Q: What chemical problem does this site pose for a binder?

A: The target, an AraC family transcriptional regulator from Ruminococcus, presents acidic side chains in one area, basic ones in another, and aromatic rings between them. A binder must complement both charges and cover the rings without stranding polar groups. All structures and binding outcomes here come from computation, not from experiment.

Q: The target sequence is: MSIKTAGSQIPDRTEVPHQDCCDSITAERLRQIRAEICTSPGDWSVERMAKSFYMTRSHFSVLYKKQFGISPGEDIREMTMQYAADLLDNSQLSIADISKKFGYTNCENFIRGFKKHFGITPLKYRHRQ

The starting nanobody is: QVQLVESGGGLVQAGGSLRLSCAASGFTFSRYNMAWYRQAPGKEREWVAAITSVLSSTRYADSVKGRFTISRDNAKNTVYLQMNSLKPEDTAVYYCNVILDDSGGGDEEYWGQGTQVTVSA

Co-folded model of the target and the binder:
Amino acid sequence: MSIKTAGSQIPDRTEVPHQDCCDSITAERLRQIRAEICTSPGDWSVERMAKSFYMTRSHFSVLYKKQFGISPGEDIREMTMQYAADLLDNSQLSIADISKKFGYTNCENFIRGFKKHFGITPLKYRHRQ
Amino acid sequence: QVQLVESGGGLVQAGGSLRLSCAASGFTFSRYNMAWYRQAPGKEREWVAAITSVLSSTRYADSVKGRFTISRDNAKNTVYLQMNSLKPEDTAVYYCNVILDDSGGGDEEYWGQGTQVTVSA
Repeated sequence: MSIKTAGSQIPDRTEVPHQDCCDSITAERLRQIRAEICTSPGDWSVERMAKSFYMTRSHFSVLYKKQFGISPGEDIREMTMQYAADLLDNSQLSIADISKKFGYTNCENFIRGFKKHFGITPLKYRHRQ
Repeated sequence: QVQLVESGGGLVQAGGSLRLSCAASGFTFSRYNMAWYRQAPGKEREWVAAITSVLSSTRYADSVKGRFTISRDNAKNTVYLQMNSLKPEDTAVYYCNVILDDSGGGDEEYWGQGTQVTVSA
């Protein structure tokens, strides 16, 4: 590539960082754990994730949000509800069994959370035609 | 105060298309999931589609999947429903819907006034 034109700009190294919230090794570890959560969201908590990074929950949450644009708690909730909707479509598990799979202490909290997420209860969603 | 205002309904022939809009105000739109419902005369209000706030993930009723597309524009505080290949069975009043967190621990469900869609044979 030839030389730059006379009007070219030299980047200012003190400018606001773009999306570089962490080094490339840490960013890759964050992507890997997120992929694991996608496959089994019920097995993860923000506390468990932070512990695997040797961080406080608060520090991990800031780093995770900078990397992905979403807090780890919100991301688990999103993945949980999407997986729950898939189970409603693709399995015969009861609403109670799905609720337990994702660690809800009672089924009503799951039902309320699902409705808040999709605007419809899990039972109605399963039987939507 | 929370307001949801639907628009874009009308009369259209079967096979036609319409795009509904729902303008939202009175809450931080970008933080909340949105849904469309519809209600035909003499029937219960039925869920049509939902879109999440964070990932813009979409889900649809089986009866509209492949024909309807929900989308959102957070800069305009608006959710849309693009309806293609319309059938007479799609004739209904269409409502947008949001559920907000109340700081008092309860959820508050809000509805718009609705917009009429009529699909002639």

With each chain numbered sequentially, how do they meet?

A: The binder's CDR2 lies along the target helix bearing Glu78 and Gln82, and its CDR3 faces the target's Lys115 and Lys116. In the binder's framework, Tyr37 and Trp47 hydrogen-bond to the backbone of target Gly119 and Phe118. This design is the first baseline, the running best against which a mutant is judged.

Q: What does T52G/S57I do in CDR2?

A: The binder's Thr52 rests against target Glu78 and His117, and its Ser57 hydrogen-bonds to Glu78. Computed binding goes down sharply, and no reliable pose emerges. Glycine may leave a gap, while isoleucine offers the carboxylate no hydrogen bond. The baseline stays.

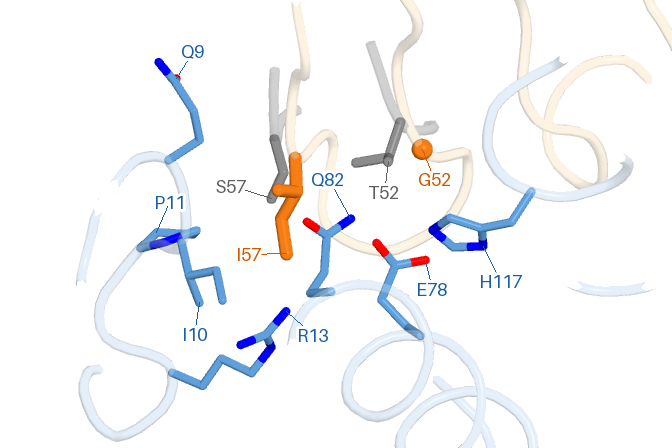
S57I and T52G near target Glu78, Gln82 and His117, with old side chains gray, new ones orange and target residues blue. Each close-up shows one of several predicted models, with close polar atoms joined by dashes; the text goes by what most predictions agree on, which may be fewer bonds.

Q: What about R59L/D101Y?

A: Arg59 in CDR2 forms salt bridges with target Asp86 and Asp89, hydrogen-bonds to Gln82 and Tyr125, and lies against Ala85, Phe118 and Tyr125. Asp101 in CDR3 pairs with target Lys116. The mutant is a far poorer predicted binder. Leu59 keeps the packing and Tyr101 leans on Lys116, but their polar links are gone. The pose shifts, and the binder's Tyr60 loses its backbone hydrogen bond to target Arg128. Packing apparently cannot replace the charge pairing.

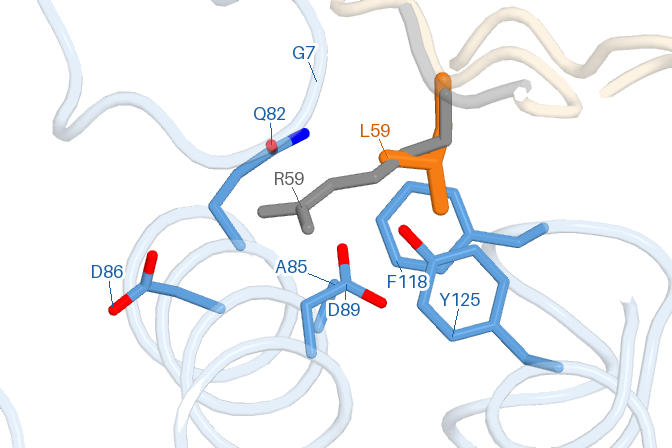
R59L among target Gln82, Asp86, Asp89, Phe118 and Tyr125.

Q: And S57K/E109D?

A: Ser57 hydrogen-bonds to target Glu78, and Glu109 in CDR3 has a salt bridge to target Lys115. This one comes out far behind in the prediction, without a dependable pose. Lysine may be too long to use the nearby acid, or aspartate too short to reach its partner.

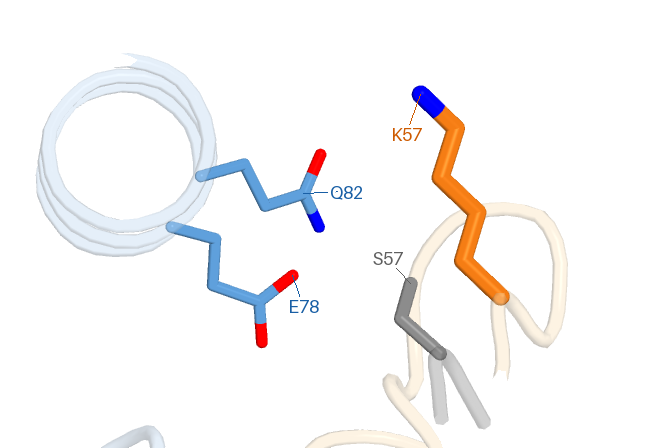
S57K beside target Glu78 and Gln82.

Q: How does N33M/G104A/D107S fare?

A: Asn33 in CDR1 sits against target His117, hydrogen-bonding to its side chain and backbone. In CDR3, Gly104 has no lasting contact and Asp107 pairs with target Lys116. The mutant is predicted to bind much more weakly, and its placement is uncertain. Methionine cannot reproduce the amide's hydrogen bonds and serine has no charge, so either could be responsible.

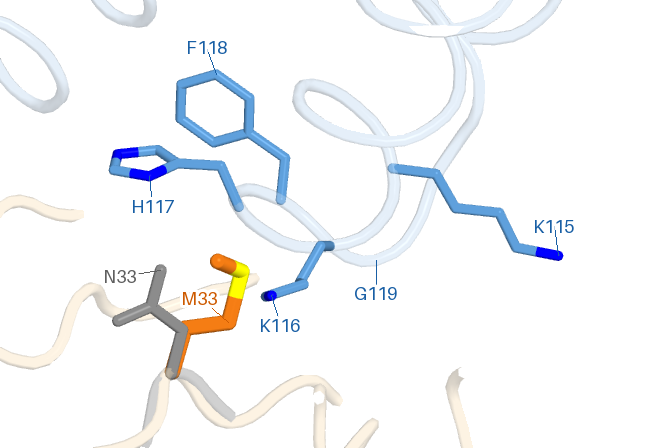
N33M, overlaid on the baseline pose, near target Lys116, His117 and Phe118.

Q: What happens with L55N/I99E/D107Y?

A: Leu55 in CDR2 touches target Glu78. In CDR3, Ile99 lies against target Lys115 and Lys116, and Asp107 pairs with the latter. Computed binding drops steeply, with no trustworthy pose. Glutamate might seem a match for lysines, but their stems are hydrocarbon and may prefer isoleucine. The other swaps cloud that inference.

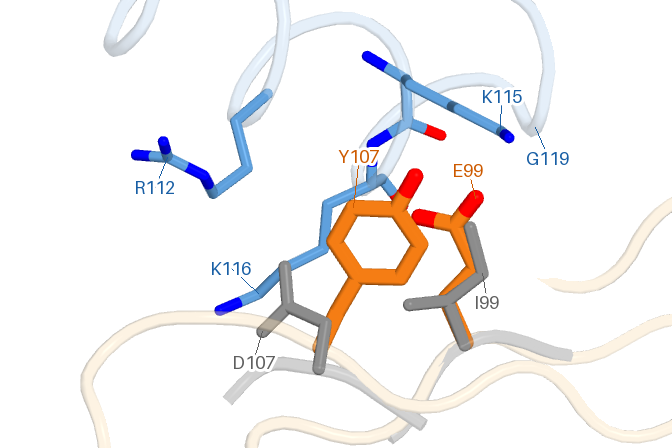
D107Y and I99E, overlaid on the baseline pose, near target Arg112, Lys115 and Lys116.

Q: Where does T52I/S57T/D107L land?

A: Thr52 contacts target Glu78 and His117, Ser57 bonds to Glu78, and Asp107 to Lys116. It lands far behind in the prediction, and no clear binding mode appears. Putting hydrocarbon in place of a hydroxyl and a carboxylate may suit these charged surroundings poorly, though no single swap can be blamed.

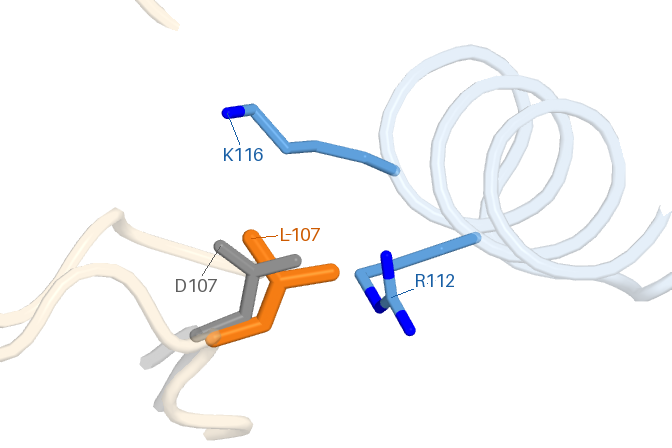
D107L, overlaid on the baseline pose, beside target Arg112 and Lys116.

Q: What of N33Y/A35S in CDR1?

A: Asn33 hydrogen-bonds to target His117, while Ala35 only grazes target Phe118 and Gly119. The result is a much poorer predicted binder with an unresolved pose. A tyrosine ring is probably too large to fit where the small amide sits.

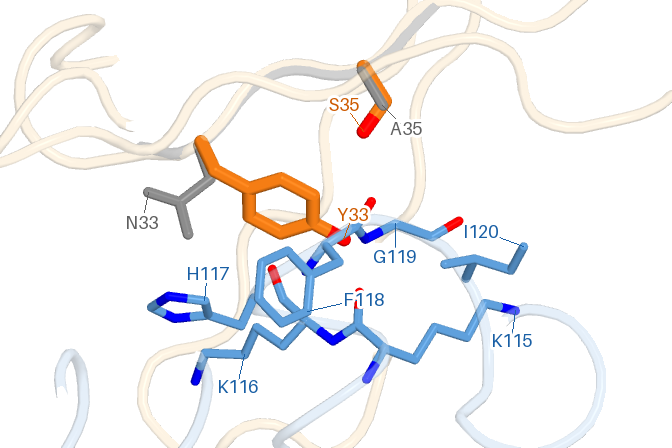
N33Y and A35S, overlaid on the baseline pose, near target His117, Phe118 and Gly119.

Q: How about N33L/E109N?

A: These replace the binder's partners for target His117 and Lys115. Computed binding falls a long way, and the docking is unreliable. Leucine is roughly asparagine's size, so polarity may matter at 33 as well as fit, but the simultaneous loss of charge at 109 could also explain it.

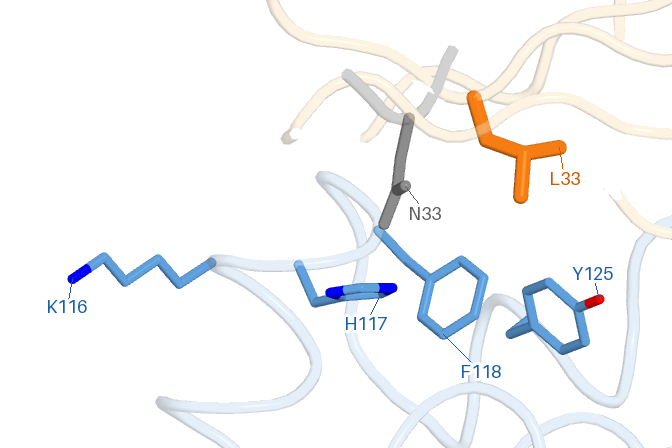
N33L near target Lys116, His117 and Phe118.

Q: What does N33Y/R59L/D107E give?

A: Asn33 holds target His117, Arg59 reaches Asp86 and Asp89, and Asp107 meets Lys116. The mutant is predicted to bind far more weakly, with no convincing pose. It removes polar anchors from two separate areas, so it says little about whether glutamate alone would serve at 107.

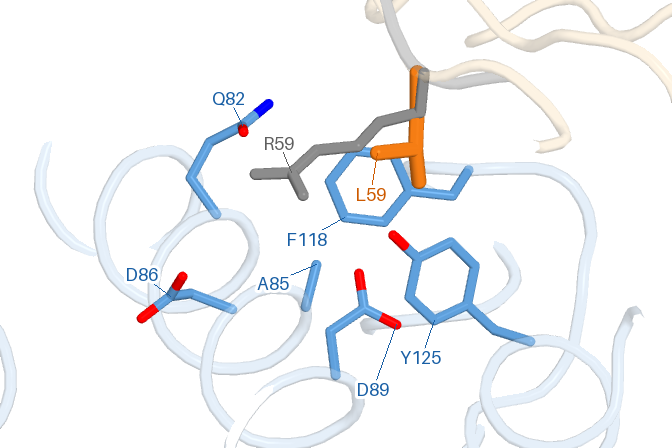
R59L facing target Asp86, Asp89, Phe118 and Tyr125.

Q: And T52I/R59S?

A: Thr52 lies against target Glu78 and His117, and Arg59 stretches past the target's Phe118 and Tyr125 to its aspartates. The pair comes out far behind in the prediction, leaving the pose in doubt. Serine has neither arginine's reach nor its charge, a plausible cause, although isoleucine at 52 may contribute.

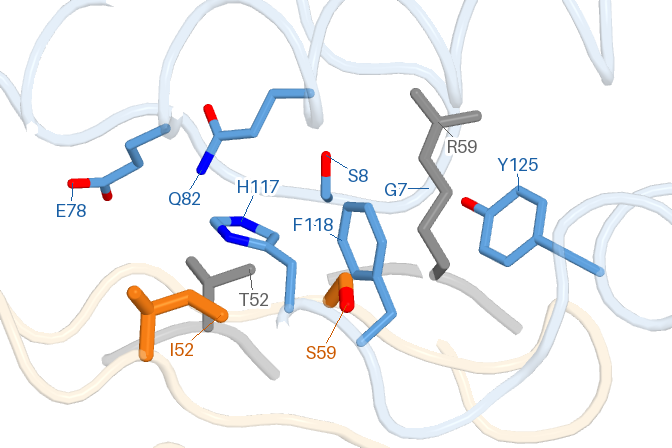
R59S and T52I near target Glu78, Gln82, His117, Phe118 and Tyr125.

Q: What is the effect of A50T/I99Y?

A: Ala50 in CDR2 touches target Phe118, and Ile99 covers part of Lys115 and Lys116. Computed binding goes down heavily, and no firm pose is found. Both swaps add bulk where the surfaces already meet, so crowding is a reasonable guess. The starting design remains the baseline.

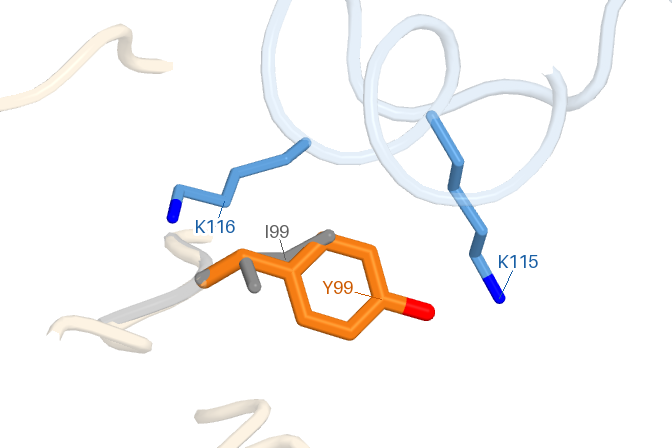
I99Y, overlaid on the baseline pose, against target Lys115 and Lys116.

Q: How does V54T/L55Y fare?

A: In CDR2, Val54 rests on target Ile70 and Leu55 on target Glu78. This mutant is predicted to bind more tightly and becomes the baseline. Thr54 keeps the Ile70 contact and adds a hydrogen bond to Glu78. Tyr55 lies against target Arg13, Ile70, Asp75 and Glu78, and hydrogen-bonds to Arg34 and Asp75. Elsewhere, the binder's Asp107 now touches target Arg112. The likely benefit is that both swaps retain packing while offering hydroxyls to charged neighbours.

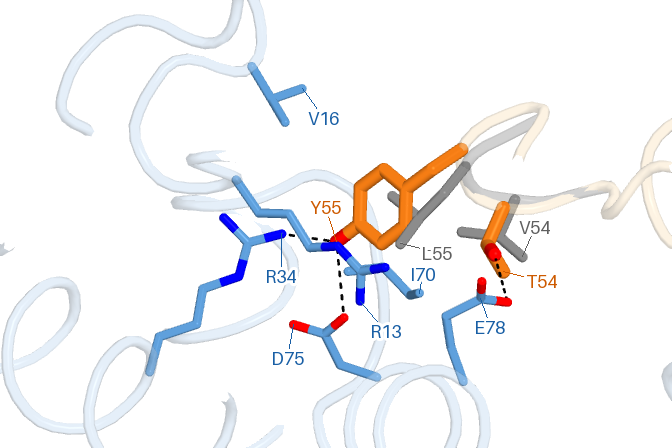
L55Y and V54T among target Arg13, Arg34, Ile70, Asp75 and Glu78.

Q: On that baseline, what does R31K/S56G/S57T do?

A: Arg31 in CDR1 and Ser56 in CDR2 have no persistent target contact, and Ser57 hydrogen-bonds to target Glu78. The mutant comes out ahead in the prediction, so all three swaps carry forward. Lys31 and Gly56 still make no stable contact. Thr57 rests on target Gln82 instead of bonding to Glu78, and Tyr55 loses its packing on Asp75. These contacts do not clearly explain the gain. They do show that threonine can be accommodated at 57, and that the Glu78 bond there is dispensable in this setting.

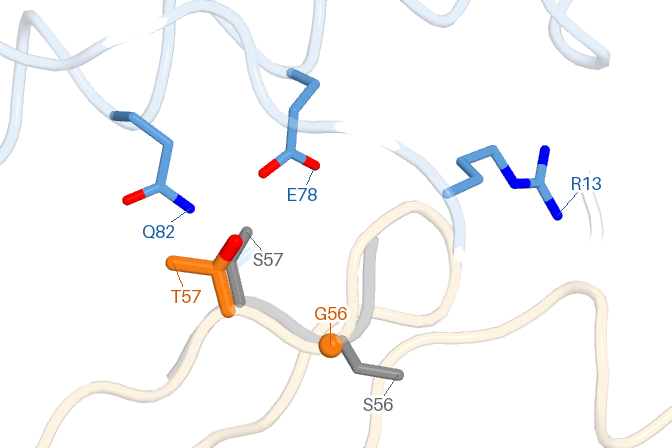
S57T and S56G near target Arg13, Glu78 and Gln82.

Q: What about N33Q/A35V/T52W?

A: Asn33 bonds to target His117, Ala35 brushes Phe118, and Thr52 contacts Glu78 and His117. Computed binding goes far down from the new baseline, with no credible pose. Every swap enlarges a side chain, which may overfill this area. Even glutamine, which keeps the amide, could place it too far out.

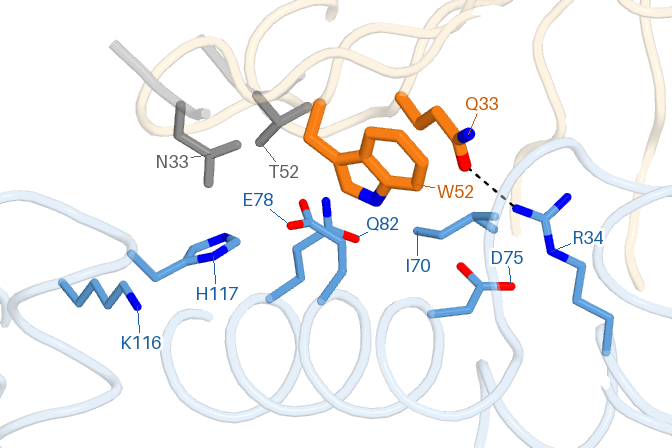
T52W and N33Q near target Glu78, Gln82, Lys116 and His117.

Q: And A50M/T57K/E109Q?

A: Ala50 meets target Phe118, Thr57 meets Gln82, and Glu109 pairs with Lys115. This is a much poorer predicted binder, and its position on the target is unclear. Long side chains may not fit at 50 or 57, and glutamine cannot form a salt bridge.

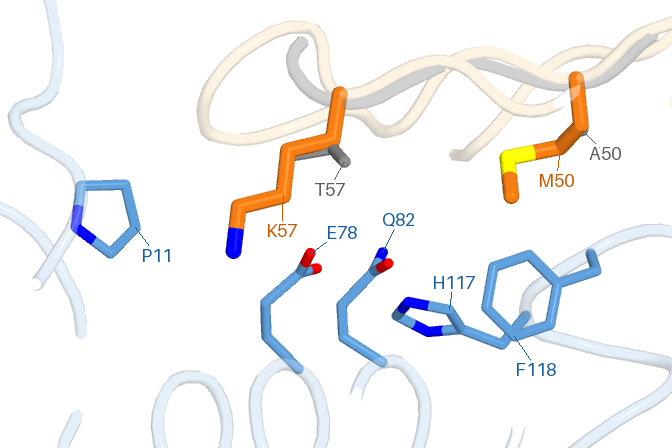
A50M and T57K, overlaid on the baseline pose, near target Glu78, Gln82 and Phe118.

Q: What happens in CDR3 with I99V/D101I?

A: Ile99 lies along target Lys115 and Lys116, and Asp101 pairs with Lys116. The prediction puts the mutant far behind and yields no settled pose. Losing the acid is a plausible cause, as with tyrosine at 101, though the shorter valine may also cover the lysines less well.

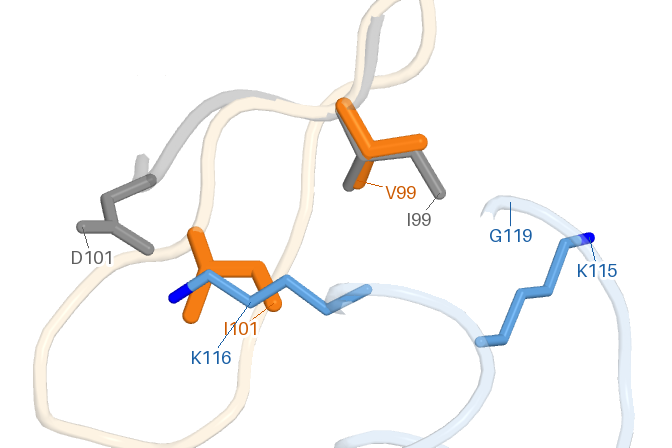
I99V and D101I, overlaid on the baseline pose, beside target Lys115 and Lys116.

Q: How does N33L/T52K/T54E compare?

A: Asn33 bonds to target His117, and Thr52 touches His117 and Glu78. Thr54 rests on Ile70, bonds to Glu78 and, in this baseline, also bonds through its backbone to target Arg13. Computed binding declines greatly, and the pose cannot be trusted. Glu54 would bring a like charge near Glu78, while the other swaps probably disturb the fit around His117.

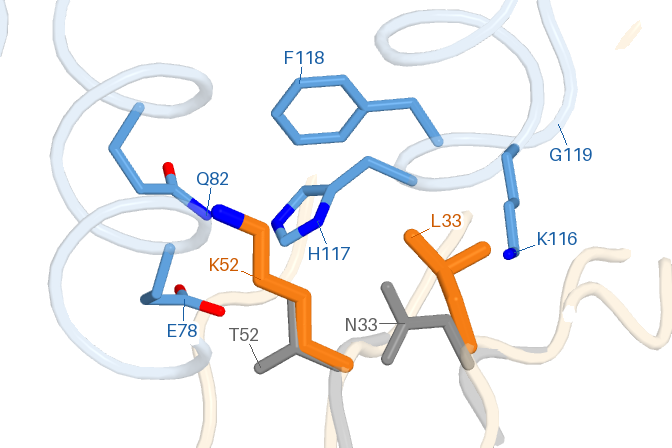
T52K and N33L, overlaid on the baseline pose, near target Glu78, Gln82 and His117.

Q: What does T54V/Y55L do?

A: It restores the starting residues. Thr54 currently engages target Arg13, Ile70 and Glu78, while Tyr55 lies against Pro11, Ile70 and Glu78 and bonds to Arg34 and Asp75. The mutant is predicted to bind more weakly, so the baseline holds. Val54 still touches Ile70, and Leu55 touches Ile70 and Glu78, but the hydrogen bonds from both positions vanish. Thr57 gains one to Glu78, evidently too little to compensate. This supports the value of Thr54 and Tyr55 as a pair without separating their contributions.

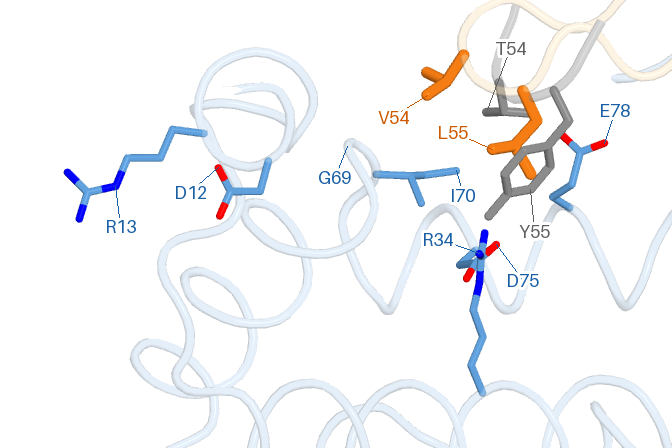
Y55L and T54V among target Arg13, Arg34, Ile70, Asp75 and Glu78.

Q: Which design is best overall?

A: The one carrying R31K/V54T/L55Y/S56G/S57T. It is a far better predicted binder than the start, and its interface is modelled with confidence.

Its sequence is: QVQLVESGGGLVQAGGSLRLSCAASGFTFSKYNMAWYRQAPGKEREWVAAITSTYGTTRYADSVKGRFTISRDNAKNTVYLQMNSLKPEDTAVYYCNVILDDSGGGDEEYWGQGTQVTVSA

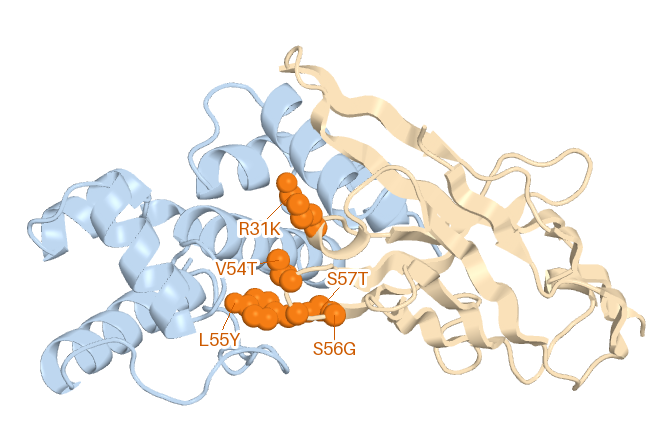
The final complex, with the target pale blue, the binder pale orange and side chains that differ from the start as orange spheres.

Q: So what does this target want from a binder?

A: The predictions favor side chains that both pack and hydrogen-bond at binder positions 54 and 55: threonine and tyrosine, facing the target's Ile70 and the charged Arg34, Asp75 and Glu78. A small hydroxyl-bearing residue suits 57.

They also favor keeping the binder's Asn33 for target His117, compact Ala50 and Thr52 against Phe118 and His117, and Arg59 for Asp86 and Asp89. In CDR3, Ile99 and the acidic Asp101, Asp107 and Glu109 complement target Lys115 and Lys116. The framework's Tyr37, Trp47, Tyr60 and Asp62 also make contacts, but their importance is untested.

The changes to avoid, on these predictions, are extra bulk near target His117 and Phe118, long side chains at binder position 57, and neutral replacements for salt-bridging residues. Since every mutant combines swaps, these preferences are inferred from patterns and remain uncertain for any single position.